Editing an antibody against Gar1

Our target was the H/ACA RNA-protein complex protein Gar1 from a Thermoprotei archaeon.

Target sequence: MRNDRRFVFNRGSNLKPLGKVLHISKSRKIILKTLGHPPPINTEVYDEKFNIVGIVYDIMGPVSSPYVSILVEKTGVNPEALIGKTLYIKERRLRKRGKRR

Starting antibody Fv, numbered sequentially along each chain: VH: QVQLQQSGADLVRPGASVKLSCTASGFTIKYYYIHWVKQRPEQGLEWIGRIRAADGDIKYAPKFQDKATLTADTSSNTAYLQLSSLTSEDTAVYYCGRVFLNSSWGQGTTLTVSS VL: DIVMTQSQKLMSTSVGDRVSITCKASQIVDIYLAWYQQKPGQSPKPLIYLASRRHTGVPDRFTGSGSGTDFTLTINNVQSDDLADYFCLQFNSASLTFGAGTKLELK

The two are predicted to dock like this:
């Protein structure tokens, strides 16, 4: 199985793959299987063109194979347009601890 | 990178109709709400309505239900606001945009309705 | 419709000051509130979304706070470039509503 670890780059920001959209829930949230450790609730979710599509609403599934639901209603994006697509989150810049020298 | 380009200023007679355009680049309007907003001089912003072309999801503010018609042409990536039975109260700047998390606004179109 | 009230229409300030602009919703809007800046002759510029998150390129001196019905935009170390109208917008409901705006001017 091929891991999708390619980053989408934009000026001043990097996007890292979150996972692929599997289906739409009855409450019309995106259901997505994450590639790695799931991000926190309310993390912003992007398409490959740096458009915000929604936020992480809930984290579900077993620890070894987590899923997230994504609230998209507020952005107005049609969730069916996202089925089968890879979605992204911003890569956070790590703060260096103890840097006071 | 995301841009919304609106049609140029327009001067029209009372009683006429006008169709204002809003062309997107950097995203596909078919799958997103495009909102329209009116601003009269020295006044706040009034929401007119929104359209998402993929499923025909259109909503108008009650004040504009008999004034405004929202359409879209997905082949040209362009949304339209048609205003009918124009009066001096329709003289305003009109904006199109995405207004939620992914906010992006056009430059505005000035409409003048002269007697 | 949800009414958004900005109680101050005009605020006078000085460069370097801290200014707080308030916005109150007639109904709970959770965190679904945005702030916009508008200068004369320009379109609204997004500042804050989800009540407290800055849009790309917005300086750190702009901060948003609040949830539910009571919201505040705070501008620290006001600059002359910050002279503008400031509007809140609720997007909790499908029918969007804006505050009437607060104009910020220098003394």
């Amino acid at each position: 199985m091929r891991n999708d670890r390619r980053f989408v780059f934009n000026r001043g920001s990097n996007l890292k793959p979150l996972g692929k959209v599997l289906h739409i829930s009855k409450s019309r949230k995106i259901i997505l299987k994450t590639l790695g450790h799931p991000p926190p609730i309310n993390t912003e979710v992007y398409d490959e063109k740096f458009n915000i599509v929604g936020i992480v609403y809930d984290i579900m599934g077993p620890v070894s194979s987590p899923y997230v639901s994504i609230l998209v209603e507020k952005t107005g994006v049609n969730p069916e347009a996202l089925i089968g697509k890879t979605l992204y989150i911003k890569e956070r810049r790590l703060r260096k601890r103890g840097k006071r020298r | 990178q995301v841009q919304l380009q609106q049609s140029g200023a327009d001067l029209v007679r009372p009683g006429a109709s006008v169709k204002l355009s809003c062309t997107a680049s950097g995203f596909t309007i078919k799958y997103y709400y495009i909102h329209w907003v009116k601003q009269r001089p020295e006044q706040g912003l009034e929401w007119i309505g929104r359209i998402r072309a993929a499923d025909g999801d259109i909503k108008y503010a009650p004040k504009f239900q008999d004034k405004a018609t929202l359409t879209a042409d997905t082949s040209s990536n362009t949304a339209y606001l048609q205003l009918s039975s124009l009066t001096s109260e329709d003289t305003a700047v009109y904006y199109c945009g995405r207004v939620f998390l992914n906010s992006s606004w056009g430059q505005g179109t000035t409409l003048t309705v002269s007697s | 419709d949800i009414v958004m009230t900005q109680s101050q229409k005009l605020m006078s300030t000085s460069v370097g000051d801290r200014v707080s602009i308030t916005c109150k919703a007639s109904q709970i809007v959770d965190i679904y509130l945005a702030w916009y800046q508008q200068k004369p002759g320009q379109s609204p510029k997004p500042l804050i979304y989800l009540a407290s998150r800055r849009h790309t390129g917005v300086p750190d001196r702009f901060t948003g706070s609040g949830s539910g019905t009571d919201f505040t935009l705070t501008i620290n170390n006001v600059q002359s470039d910050d002279l503008a109208d400031y509007f809140c917008l609720q997007f909790n409901s499908a029918s969007l509503t804006f505050g009437a705006g607060t104009k910020l001017e220098l003394k």

Every structure and every effect of an edit came from computational prediction, and none was measured.

We began with heavy K30A, at a CDR-H1 lysine with no lasting target contact. Against the starting design, our initial reference, the predicted verdict was detrimental. The mutant had no reliable pose, so contacts could not explain the loss.

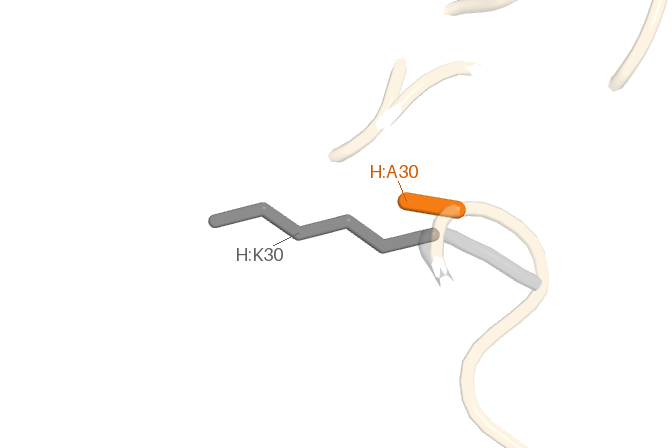
Heavy K30A, with the old side chain gray and the new orange; target residues, blue in these close-ups, are too distant to appear. Each close-up shows one of several predicted models, with close polar atoms joined by dashes; the text goes by what most predictions agree on, which may be fewer bonds.

Nearby, heavy T28D replaced a threonine that also had no steady partner. It gave a large gain in predicted affinity and became the reference. The aspartate made no steady contact either, but in CDR-H3, heavy L101 now lay against target K74, and heavy N102 met target T75 and hydrogen-bonded to its backbone. The benefit was probably indirect, through how the loops settled.

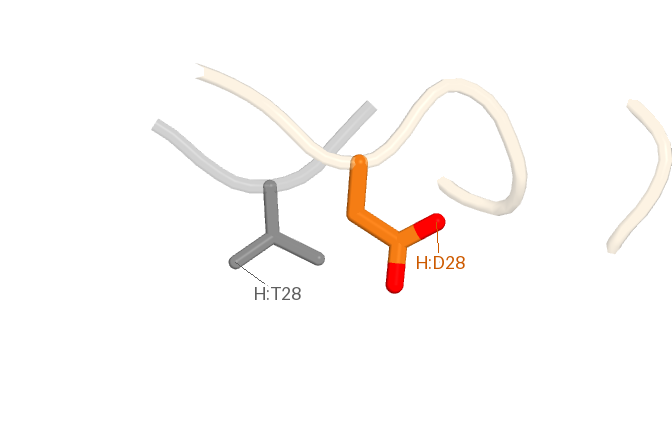
Heavy T28D, with no target residue near enough to draw.

Next came heavy Y32L+Y33D with light Y49T+F91Y. The old aromatic residues had touched target V77, G76, E44 and K74, respectively. This mutant was predicted to be strongly affinity-lowering and could not be placed reliably. Removing three rings may have cost too much packing, though no single edit could be blamed.

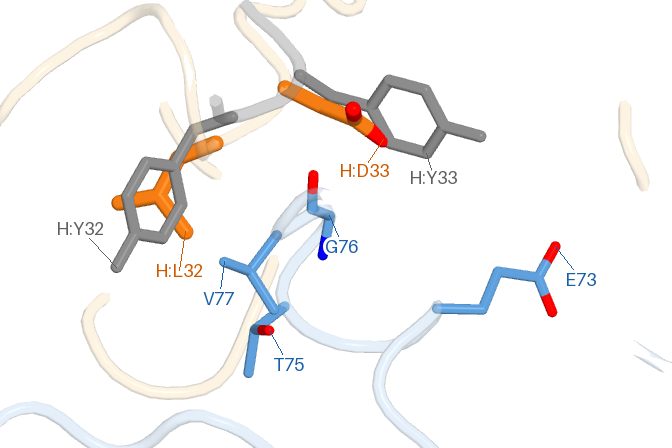
Heavy Y32L+Y33D laid onto the reference pose, beside target E73, T75, G76 and V77.

Heavy V99G with light F91Y+N92Y+S93D altered both CDR3 loops. Light F91 and N92 had hydrogen-bonded to target K74 through their backbones, while the other two lacked steady contacts. The combination was predicted to weaken binding greatly, and no dependable pose emerged. Two adjacent tyrosines may have crowded the site that received the lysine.

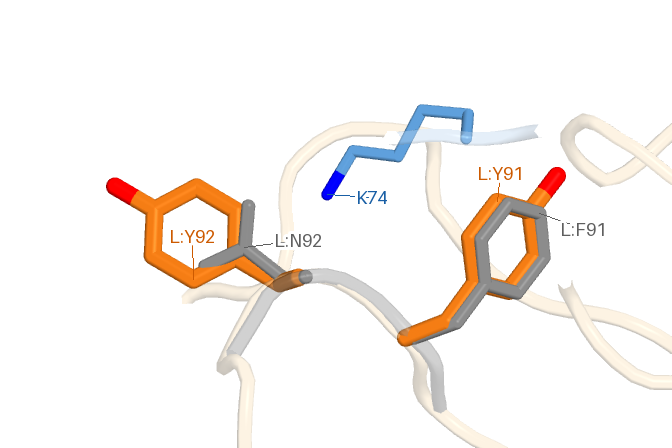
Light F91Y+N92Y laid onto the reference pose, beside target K74.

Light N92Y was then tried alone, at one of those backbone partners of target K74. With it introduced, binding was expected to weaken sharply. The pose was again uncertain. A backbone bond needs no particular side chain, so perhaps a bulky ring beside light F91 distorted the loop.

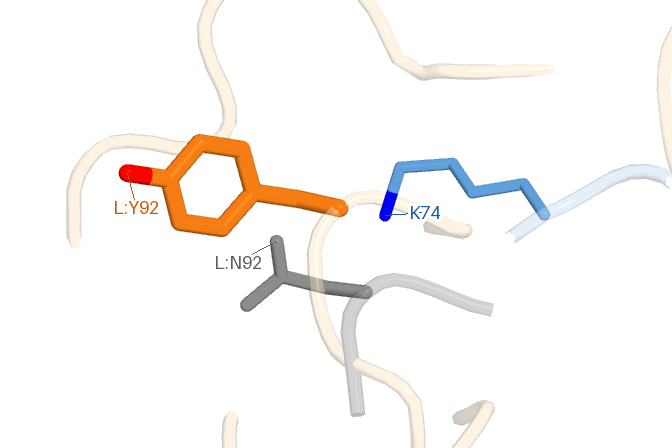
Light N92Y beside target K74.

Heavy K30A returned, now alongside heavy D28, where the lysine still had no steady target contact. Relative to the reference, it made a far poorer predicted binder. The alanine stayed clear too, but contacts shifted: heavy Y32 gained a hydrogen bond to target I52, while heavy Y33 lost its backbone bond to target G76 and heavy L101 its packing against target K74. Both losses with alanine suggested that this lysine helped shape CDR-H1.

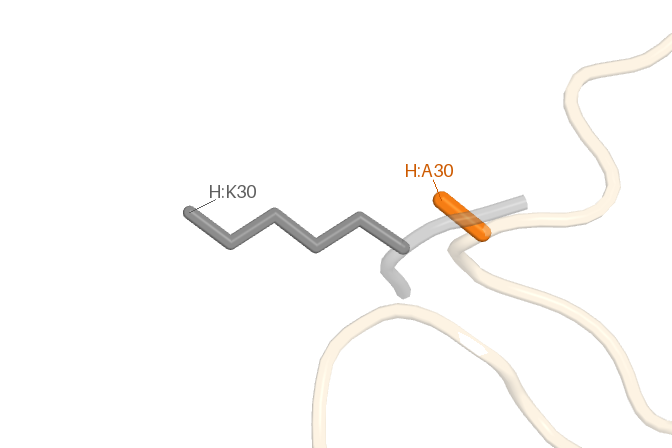
Heavy K30A, with no target residue within drawing range.

Light R53H replaced a CDR-L2 arginine that formed a salt bridge with target E44 and a hydrogen bond to the backbone of target N42. The computed verdict was strongly detrimental, with no trustworthy pose. Histidine, shorter and mostly neutral, probably could not supply either interaction.

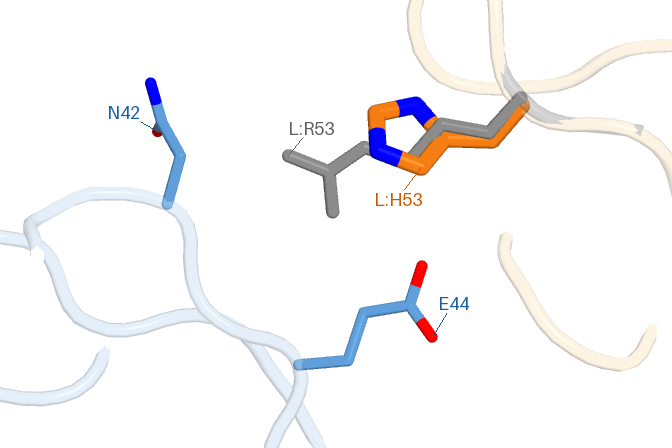
Light R53H laid onto the reference pose, beside target N42 and E44.

We then had heavy Y31H+A54T+L101M with light Y49K. Heavy Y31 had touched target N78 and A81, heavy A54 target N78, and heavy L101 target I52, K74 and T75; light Y49, in the framework, hydrogen-bonded to target E44. Predicted affinity came out near parity, and the reference stayed. The new lysine formed a salt bridge with target E44, and the methionine lay against target I52, G54 and I55. The histidine and threonine only grazed the surface, and heavy N102 let go of target T75. Gains and losses may have cancelled.

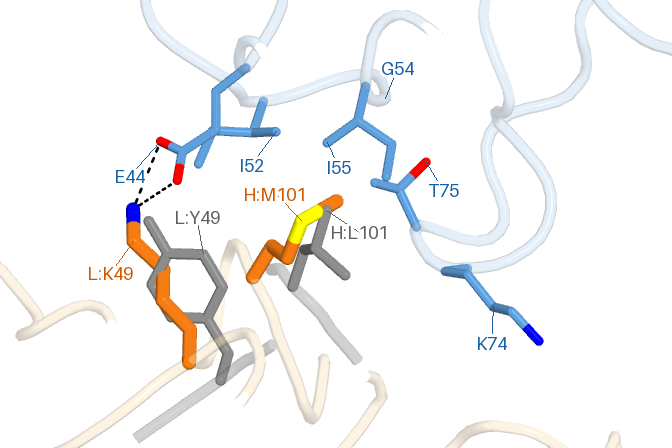
Heavy L101M and light Y49K among target E44, I52, G54, I55, K74 and T75.

Light S95P changed a CDR-L3 serine without a steady target partner. It was predicted to be severely affinity-lowering. The proline found no partner either, yet heavy R52 lost target V77, and the backbone bond of heavy Y33 moved from target G76 to T75. Proline restricts the backbone, and that constraint may have spread across the interface.

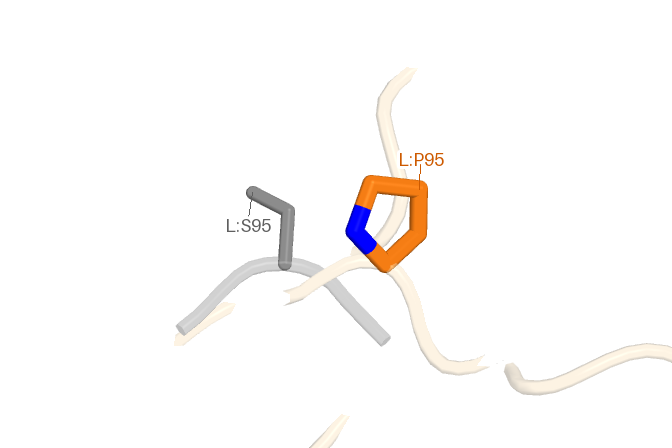
Light S95P, with no target residue close enough to show.

Light I31V trimmed one carbon from a CDR-L1 residue that only brushed target N42. It was predicted to weaken binding greatly, and the complex had no settled arrangement. So faint a contact did not explain so large a loss.

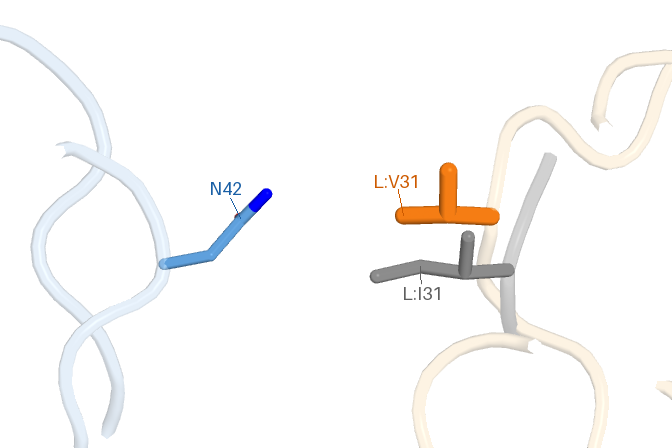
Light I31V beside target N42.

Heavy Y33L+D55W+F100H+L101Q spanned all three heavy loops. The tyrosine had held target G76, the aspartate had skimmed target R28 and N78, and the CDR-H3 pair had covered target K74 and T75, with the leucine also reaching target I52. With these edits, binding was expected to fall steeply. No reliable pose remained. Making the hydrophobic pair polar was one plausible cause among the four changes.

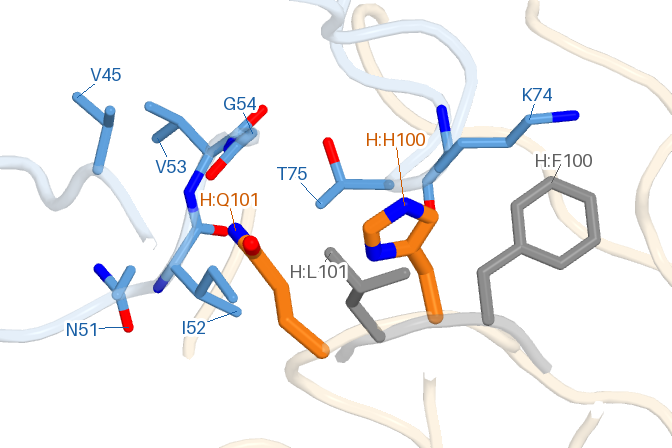
Heavy F100H+L101Q laid onto the reference pose, near target I52, G54, K74 and T75.

Heavy I29F came with light F91A+N92Y+A94D. Light F91 and N92 had made backbone bonds to target K74, with the phenylalanine also resting against it; the other two had no regular contacts. This made a better predicted binder, and all four edits entered the reference. Both backbone bonds survived, heavy F29 had no steady contact, and light D94 sat near the like charge of target E73. Heavy Y32 and L101 gained packing against target T75 and G54, respectively, although heavy R52 lost target V77 and heavy Y33 its bond to target G76. The small light A91 may have made room for the tyrosine that had been harmful alone, but no mutant isolated that effect.

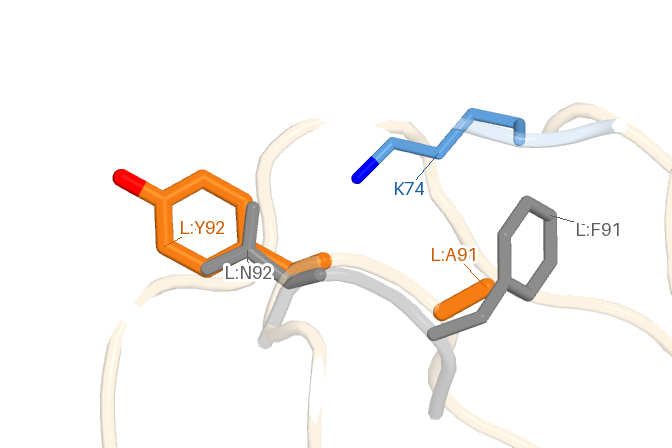
Light F91A+N92Y beside target K74.

Heavy N102I replaced the CDR-H3 asparagine resting against target T75. The predicted verdict was heavily detrimental. Isoleucine kept no steady contact, the packing just gained by heavy Y32 and L101 vanished, and light L50 lost target I55. A branched, nonpolar side chain probably did not suit this loop's shape.

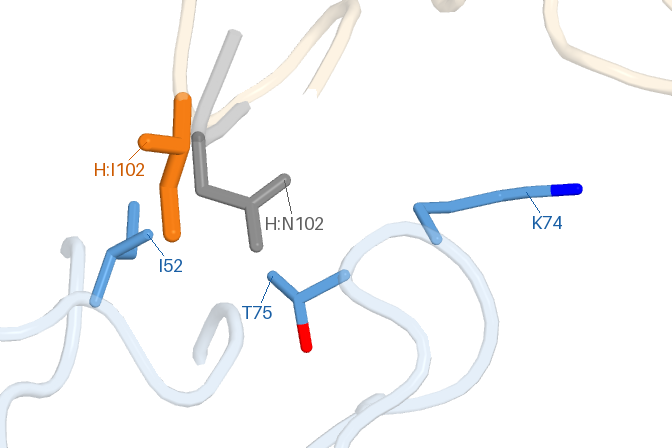
Heavy N102I near target I52, K74 and T75.

In light Y32I+R53D+A91V+Y92F, the first position had touched target L71 and K74, the second target N42 and E44, and the other two target K74. Predicted affinity showed a large loss, without a credible pose. Aspartate facing target E44 likely turned attraction into repulsion, though the other edits could have contributed.

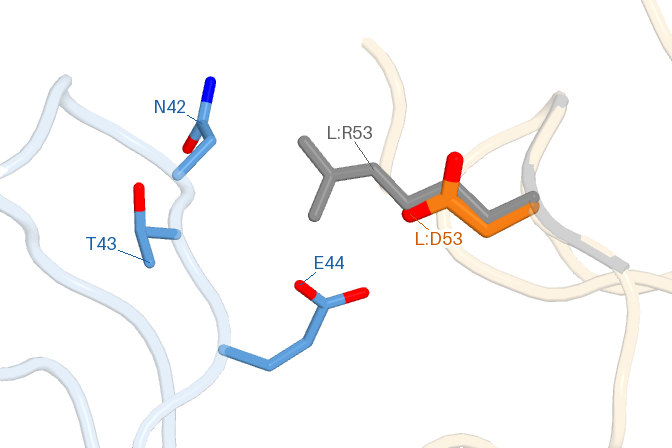
Light R53D laid onto the reference pose, beside target N42, T43 and E44.

Heavy R52D+D55T was paired with light Y32R+Y49L. In CDR-H2, heavy R52 had bonded to the backbone of target G76, and heavy D55 had grazed target N78; light Y32 had met target L71 and K74, and light Y49 target E44. The mutant was modelled as strongly affinity-lowering. In a shifted pose, heavy D52 hydrogen-bonded to target N78, but heavy T55 and light R32 made only glancing contacts, light L49 none that lasted, and heavy F100 lost target K74. One new bond apparently could not repay the lost packing.

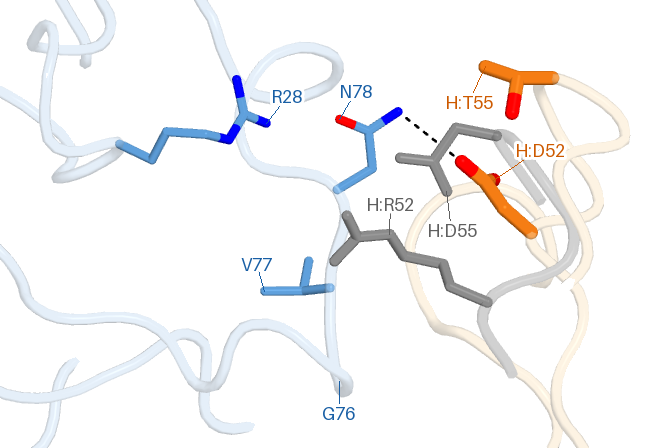
Heavy R52D+D55T near target R28, G76, V77 and N78.

Heavy Y33V+D55E with light Y49F+L50I changed residues that had touched target G76, N78 (faintly), E44 and I55, respectively. It was predicted to weaken binding greatly. The antibody sat differently, with heavy V33 against target T75, heavy E55 bonded to target N51, and light I50 against target Y57 and L71. Light F49 only skimmed target N42 and I55. Its missing hydroxyl may have mattered, but the changed pose obscured individual effects.

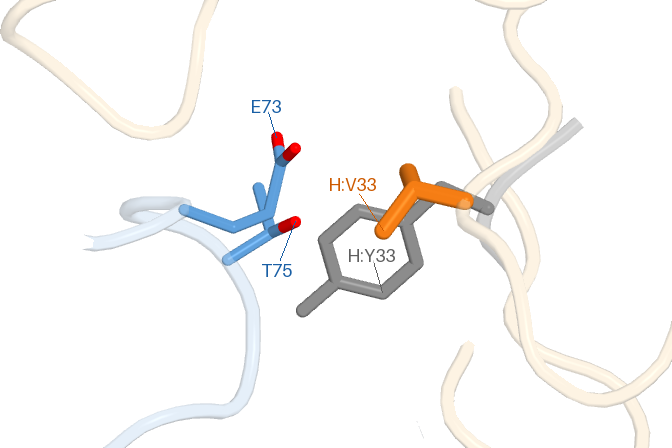
Heavy Y33V near target E73 and T75, with the reference laid onto the new pose.

The best design therefore carried heavy T28D+I29F and light F91A+N92Y+A94D. It had a confidently modelled interface and was predicted to bind far better than the start.

Final sequence: VH: QVQLQQSGADLVRPGASVKLSCTASGFDFKYYYIHWVKQRPEQGLEWIGRIRAADGDIKYAPKFQDKATLTADTSSNTAYLQLSSLTSEDTAVYYCGRVFLNSSWGQGTTLTVSS VL: DIVMTQSQKLMSTSVGDRVSITCKASQIVDIYLAWYQQKPGQSPKPLIYLASRRHTGVPDRFTGSGSGTDFTLTINNVQSDDLADYFCLQAYSDSLTFGAGTKLELK

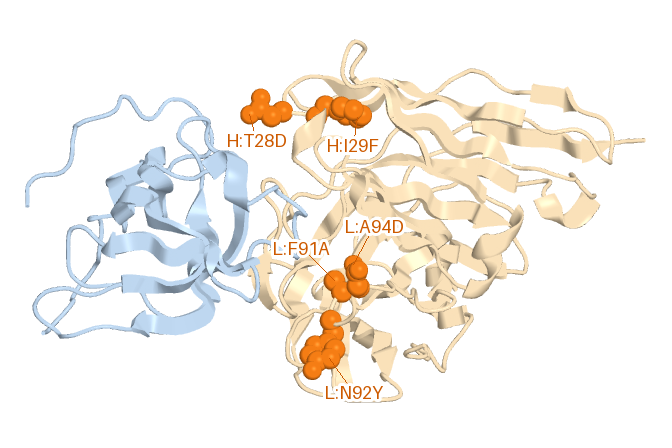
The final complex, with the target pale blue, the binder pale orange and side chains that differ from the start as orange spheres.

So what did Gar1 want? The predictions favored holding target K74 with the backbone of light 91 and 92, flanked by aromatic light Y32 and heavy F100. At target E44 they favored long, positive light R53 and a hydrogen-bond donor at light 49, tyrosine or possibly lysine. They also favored a hydrophobic heavy 101 against target I52 and asparagine at heavy 102, while heavy Y31, Y32, Y33 and R52 lined the target stretch from T75 to A81. Away from direct contact, they preferred aspartate at heavy 28 and lysine at heavy 30. They argued against proline at light 95, shortening light I31, stripping several interface rings at once, and placing tyrosine at light 92 beside an aromatic light 91.